User: An arginine sits on a helix, close to a run of loops, at a site on the ribosomal protein S18 acetylase RimI from Amycolatopsis. What does this target want from a 94-residue minibinder?

Target: MVHVRRLTPDDARVLREIRLRALTETPENFGSLAAVERAKPDDEWRDWLRDRAWFAAFDDEDVAVALVCGWPAEREWLVFSMWVAPQARGRGVAVRLMDAVREAAEEAGAEAIGLHVFEGNDRARRVYERLGFVHTGESEVIAGKGRRNRMRLALTRE

Starting binder: SYKEKFIKELEKLKELEKDDEKLSKLIDSTIDDLRKAKTNKEIGKIAYSFLMKFVSTYGGSKEDESYSYLKGKKGVLKSLLIIADLVVEIRENN

Predicted structure:
């Protein structure tokens, strides 16, 4: 069983460790971002925690096994940096992390949350479709990575 | 010295991507700043700023942290990671 919680600036070390572990699993193409994050100073990790809504899932031994970021905005939050460690995959952890972001966005009064999914990542796409995300029709090509599609989940109803 | 180590890696990057005029200008500017720097702390900040500018140029928006053009460019990635490790080393020892 995992426990999901929002990270605070006091969790800068926790966030750094999870991020660097996730980036280590990235194929050769994750690129210059890994170098910047490897070199990122503590005060900038704390800034990320202040300026963004980071959530992590922890196992029964309090080891972080998954991560997600919500980028707050007045109308539409963006979701990125979803990562689940191999040993925690297939257990609905991504759904629980997305629920945490959704709840925080709703509490803040946002109208929607949005994300991108790369073509060929059918597992992630299906998870997001079950959560109620719909394709917006927008897509773009990211050099070295391929085409990704924007998806959106409306949070506001009449 | 850290200054010499950073300049060596930056010159490697410049040669690896010698046809990229934008990157060459960024590298030249960074080397000039490194040569003017007087402390290891300044040197580390200049090198970290280079990494940030590199990502801003080739990585993507701040909404797309995973964007990268480095597919098939293992030598470029290797040099960037060496630079990052030196930045961390300076910060931890100064």
């Amino acid at each position: 069983m995992v426990h999901v919680r929002r990270l605070t600036p006091d969790d800068a070390r926790v966030l750094r460790e999870i991020r660097l572990r996730a980036l280590t699993e990235t194929p050769e193409n994750f690129g210059s971002l890994a170098a910047v994050e490897r070199a990122k100073p503590d005060d900038e990790w704390r800034d990320w925690l202040r300026d963004r809504a980071w959530f992590a899932a922890f196992d029964d031994e309090d080891v972080a096994v998954a991560l997600v970021c919500g980028w707050p905005a007045e109308r539409e939050w963006l979701v990125f940096s979803m990562w689940v460690a191999p040993q925690a995959r297939g257990r609905g952890v991504a759904v629980r992390l997305m629920d945490a972001v959704r709840e925080a966005a709703e509490e803040a009064g946002a109208e929607a949350i949005g994300l991108h999914v790369f073509e060929g990542n059918d597992r992630a796409r299906r998870v997001y479709e079950r959560l109620g995300f719909v394709h917006t029709g927008e897509s773009e090509v990211i050099a070295g990575k391929g085409r990704r599609n924007r998806m959106r989940l409306a949070l506001t109803r009449e | 010295s850290y200054k010499e180590k950073f300049i060596k890696e930056l010159e490697k990057l410049k040669e690896l991507e010698k046809d990229d005029e934008k990157l060459s200008k960024l590298i030249d500017s960074t080397i000039d700043d490194l040569r003017k720097a007087k402390t290891n702390k300044e040197i580390g900040k200049i090198a970290y700023s280079f990494l940030m500018k590199f990502v801003s140029t080739y990585g993507g928006s701040k909404e797309d942290e995973s964007y990268s053009y480095l597919k098939g460019k293992k030598g470029v990635l290797k040099s960037l990671l060496i630079i990052a490790d030196l930045v961390v080393e300076i910060r931890e020892n100064n």

Reply: Mutating the binder offers clues. All structures and outcomes here are computed predictions, untested by experiment.

User: Classify glutamate 65 to tyrosine with serine 66 to alanine: affinity-enhancing, affinity-reducing or neutral?

Reply: Neutral, as predicted, so the start remains the running best. Position 65 gives up salt bridges to target Arg19 and Arg52 and a hydrogen bond to Ser81, while Ala66 only grazes the target. The contacts don't explain why this costs so little.

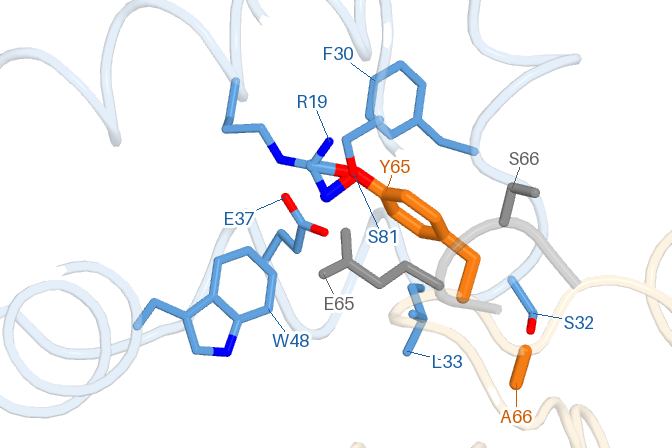
Glutamate 65 to tyrosine and serine 66 to alanine (old gray, new orange), with target Arg19, Leu33 and Ser81 in blue. The close-ups each come from a single predicted structure, whose polar contacts are dashed; the text counts only contacts that most of the models share.

User: Do valine 55 to leucine, glutamate 63 to aspartate and tyrosine 67 to methionine bring stronger binding than the running best?

Reply: No, predicted binding weakens. Met67 settles against target Ser32 and Leu33, but position 55 leaves Ser32, and binder Asp64 loses its salt bridge to target Arg148.

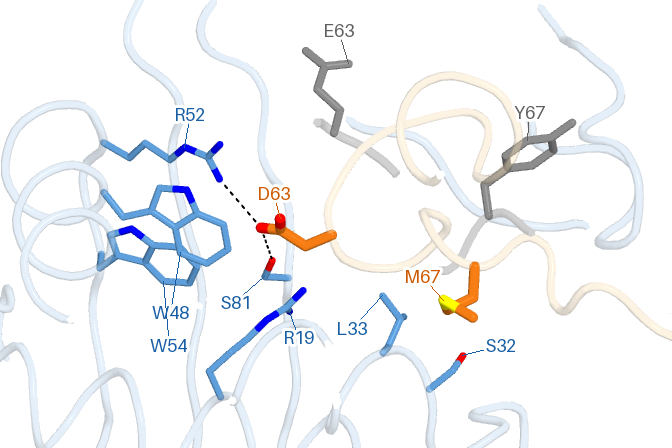
Tyrosine 67 to methionine and glutamate 63 to aspartate, with target Ser32, Leu33 and Arg52.

User: Do glutamate 65 to tyrosine, glycine 72 to asparagine and aspartate 85 to tyrosine improve binding?

Reply: No, modelled binding is far worse, and the binder cannot be placed reliably. Tyr65 is tolerated in the first step, so suspicion falls on removing Asp85's salt bridge to target Arg38, or on replacing a flexible loop glycine.

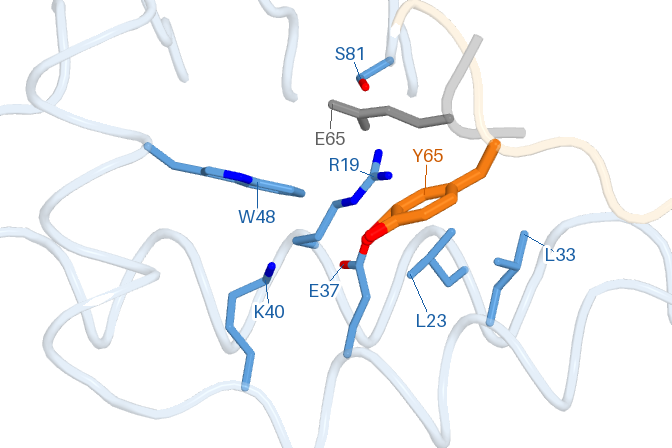
Glutamate 65 to tyrosine, with target Arg19, Leu33 and Ser81.

User: Any binding benefit from leucine 70 to asparagine with arginine 91 to methionine?

Reply: None, they're a predicted liability. Polar Asn70 largely surrenders leucine's packing against target Gly31 and Ser32. Met91 still meets target Pro41 but cannot donate arginine's hydrogen bond to the Ala39 backbone.

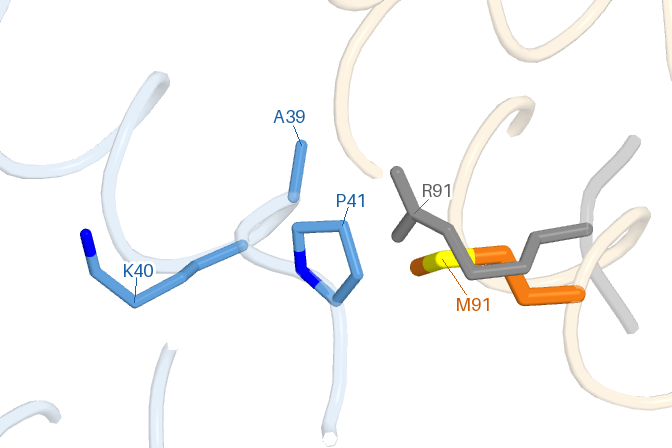
Arginine 91 to methionine, with target Ala39, Lys40 and Pro41.

User: How would you classify glutamate 63 to glutamine, aspartate 64 to alanine, glutamate 65 to tyrosine and leucine 81 to aspartate?

Reply: Affinity-enhancing in the prediction, making this the running best. Asp81 forms a salt bridge and a backbone hydrogen bond with target Arg38. The binder shifts, bringing its Tyr67 against target Pro27 and Glu28. These gains may outweigh the salt bridges lost at 64 and 65, though no single mutation can take credit.

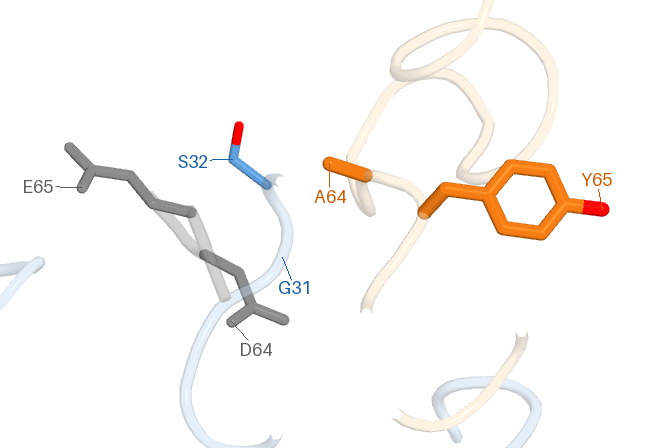
Glutamate 65 to tyrosine and aspartate 64 to alanine, with target Gly31 and Ser32.

User: Is binding stronger with tyrosine 48 to glutamate, lysine 62 to aspartate, glutamine 63 to valine and tyrosine 67 to phenylalanine?

Reply: No, it is expected to weaken greatly, and no dependable pose emerges. One plausible cause is losing Tyr48, which lies across target Ala39, Lys40 and Pro41 and hydrogen-bonds to Glu44.

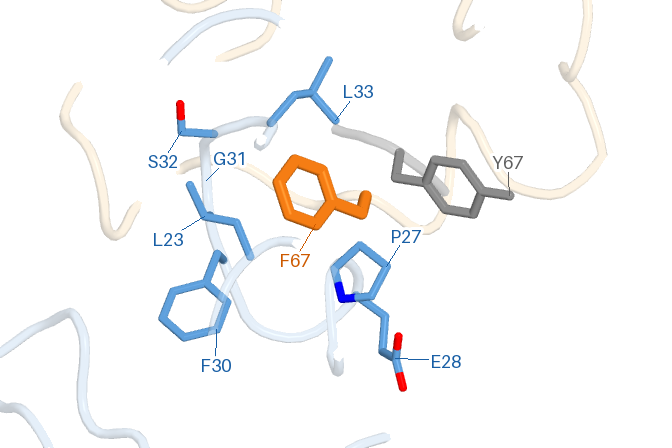
Tyrosine 67 to phenylalanine, with target Pro27, Glu28 and Leu33.

User: Do leucine 51 to tyrosine, valine 55 to glutamate, alanine 64 to asparagine and valine 87 to leucine improve binding?

Reply: No, they make predicted binding far worse, although Tyr51 covers more of the target helix and Glu55 hydrogen-bonds to target Ser32. Placing a charge where valine rests against target Val36 may be costly.

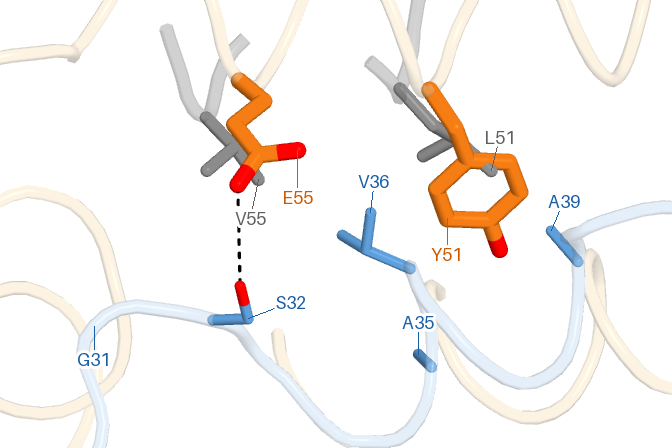
Valine 55 to glutamate and leucine 51 to tyrosine, with target Ser32, Ala35 and Val36.

User: Any benefit from alanine 64 to glutamate, tyrosine 67 to phenylalanine and arginine 91 to valine?

Reply: None, they're a large computed liability. The binder moves, and Phe67 keeps target Leu33 but leaves Pro27 and Glu28. Short, nonpolar Val91 loses arginine's hold on target Ala39 and Pro41.

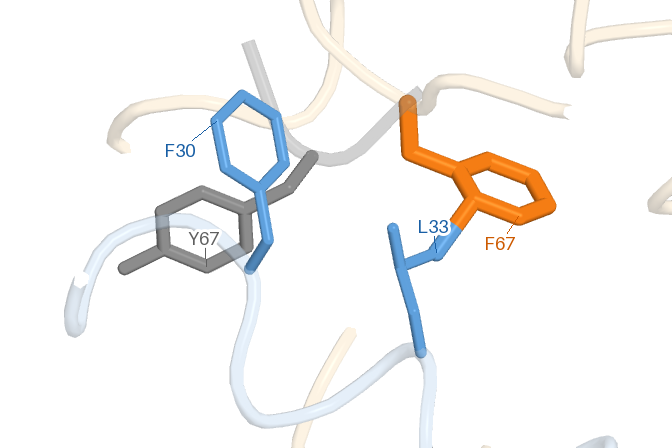
Tyrosine 67 to phenylalanine, with target Phe30 and Leu33.

User: Classify methionine 52 to isoleucine, glutamine 63 to arginine, leucine 70 to lysine and arginine 91 to lysine.

Reply: Strongly affinity-reducing, as modelled. Lys91 preserves the hydrogen bond to target Ala39 but not the packing against Pro41. The binder also repositions, and its Tyr67 comes off target Pro27 and Glu28.

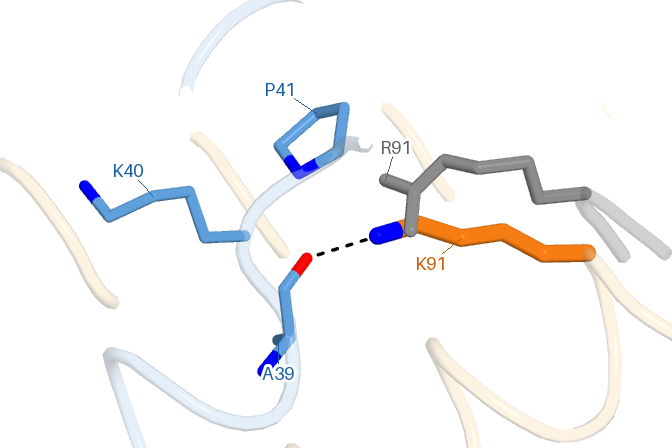
Arginine 91 to lysine, with target Ala39, Lys40 and Pro41.

User: Do lysine 62 to arginine, alanine 64 to valine, serine 66 to glutamate and aspartate 81 to glutamate bring stronger binding?

Reply: No, predicted binding weakens sharply. In an altered pose, Arg62 sits near target Arg148, positive against positive. Glu81 loses the salt bridge to target Arg38 despite keeping its charge, so side-chain length may matter.

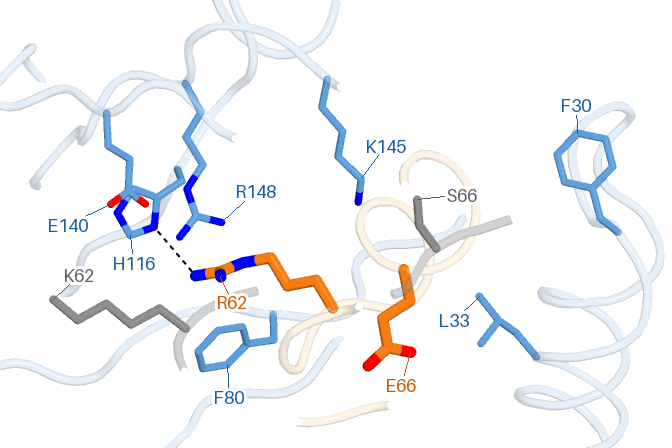
Serine 66 to glutamate and lysine 62 to arginine, with target Phe30, Leu33 and Arg148.

User: Does tyrosine 48 to glutamate with tyrosine 65 to leucine improve binding?

Reply: No, computed binding is far worse. Glu48 retains packing only against target Pro41 and puts a negative charge beside Glu44, probably turning attraction into repulsion. Position 65 makes only faint contact before and after, but may contribute.

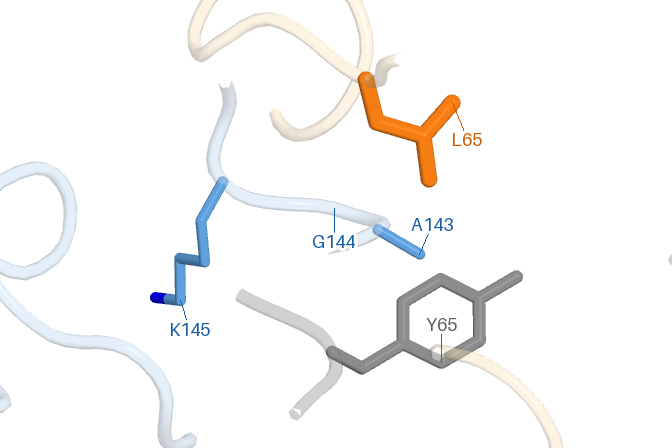
Tyrosine 65 to leucine, with target Ala143, Gly144 and Lys145.

User: Any benefit from methionine 52 to lysine with tyrosine 69 to leucine?

Reply: Yes, a predicted benefit, and both join the running best. Where methionine merely brushes target Val36, Lys52 forms a salt bridge with target Glu44. Leu69 replaces a tyrosine lacking steady contact and nestles against target Ala143 and Gly144. Binder Tyr65 also gains target Asn29.

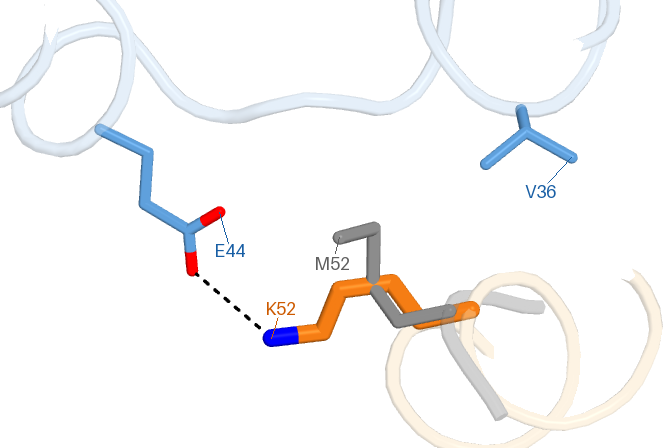
Methionine 52 to lysine, with target Val36 and Glu44.

User: Classify asparagine 40 to aspartate, serine 66 to alanine and serine 68 to proline.

Reply: Predicted to be affinity-enhancing, so all three carry forward. Pro68 keeps serine's contact with target Gly144 and adds Glu28 and Lys145. Binder Gln63 gains a backbone-to-backbone hydrogen bond with target Ala143, where binder Ala64 now packs, perhaps because proline stiffens this stretch. Ala66 stays against target Leu33, and Asp40 has no lasting contact.

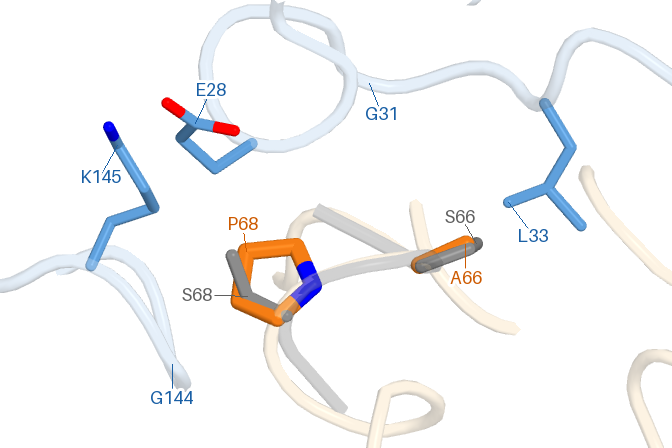
Serine 68 to proline and serine 66 to alanine, with target Glu28, Leu33, Gly144 and Lys145.

User: Is binding stronger with tyrosine 65 to phenylalanine, tyrosine 67 to alanine, proline 68 to leucine and aspartate 81 to glutamine?

Reply: No, modelled binding is much weaker. In the running best, Tyr65 lies among target Asn29, Phe30, Gly31, Phe118, Ile142 and Lys145; in the displaced binder, Phe65 reaches just Gly31 and Ser32. Ala67 loses the ring's packing, Leu68 moves to target Leu33, and uncharged Gln81 drops the salt bridge to target Arg38.

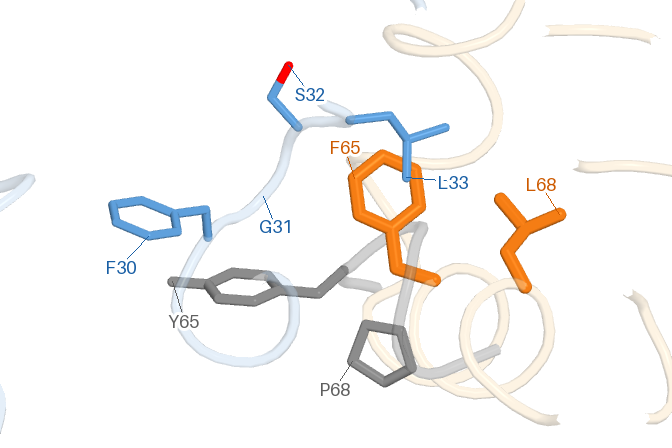
Tyrosine 65 to phenylalanine and proline 68 to leucine, with target Gly31, Ser32 and Leu33.

User: Do valine 55 to threonine, tyrosine 67 to arginine, leucine 69 to arginine and aspartate 85 to glutamate improve binding?

Reply: No, binding is expected to be far worse. Arg67 gains hydrogen bonds to the target backbone, but Thr55 loosens from target Leu33 and Val36, Arg69 only skims target Ala143, and Glu85 loses target Arg38. As at 81, the longer acid seems a poor substitute.

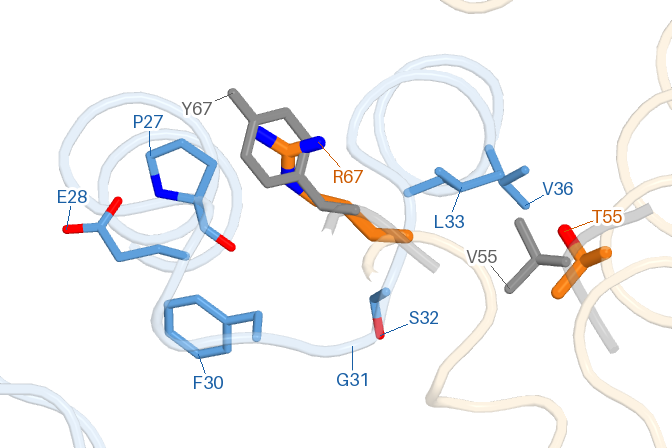
Tyrosine 67 to arginine and valine 55 to threonine, with target Pro27, Gly31, Leu33 and Val36.

User: Which design is best overall?

Reply: The one from the step introducing Pro68, predicted to bind far better than the start: SYKEKFIKELEKLKELEKDDEKLSKLIDSTIDDLRKAKTDKEIGKIAYSFLKKFVSTYGGSKQAYAYPLLKGKKGVLKSLDIIADLVVEIRENN

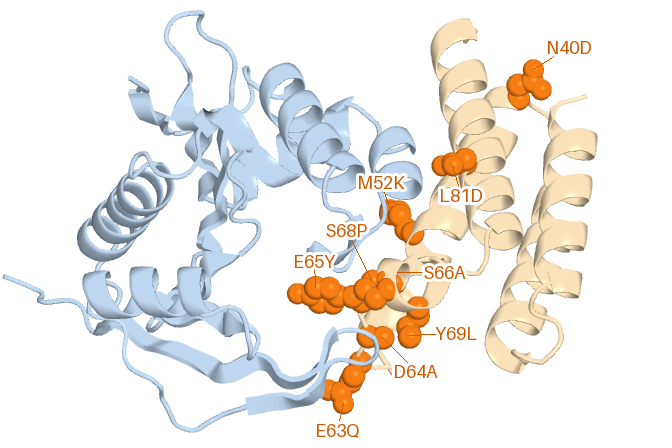
The final complex, target pale blue and binder pale orange, with side chains that differ from the start as orange spheres.

User: So what does this target want?

Reply: The predictions favor short acids at binder 81 and 85 for target Arg38, tyrosine at 48 and lysine at 52 for target Glu44, and arginine at 91 for target Ala39 and Pro41. Nonpolar Leu51 and Val55 suit the target's Val36 patch. Against the target's loops, they favor tyrosines at 65 and 67, alanines at 64 and 66, proline at 68 and leucine at 69.

Because the mutations come in groups, these preferences are inferences. The predictions argue against like charges beside target Glu44 or Arg148, longer acids facing Arg38, and polar replacements for the binder's nonpolar contacts at 55 and 69.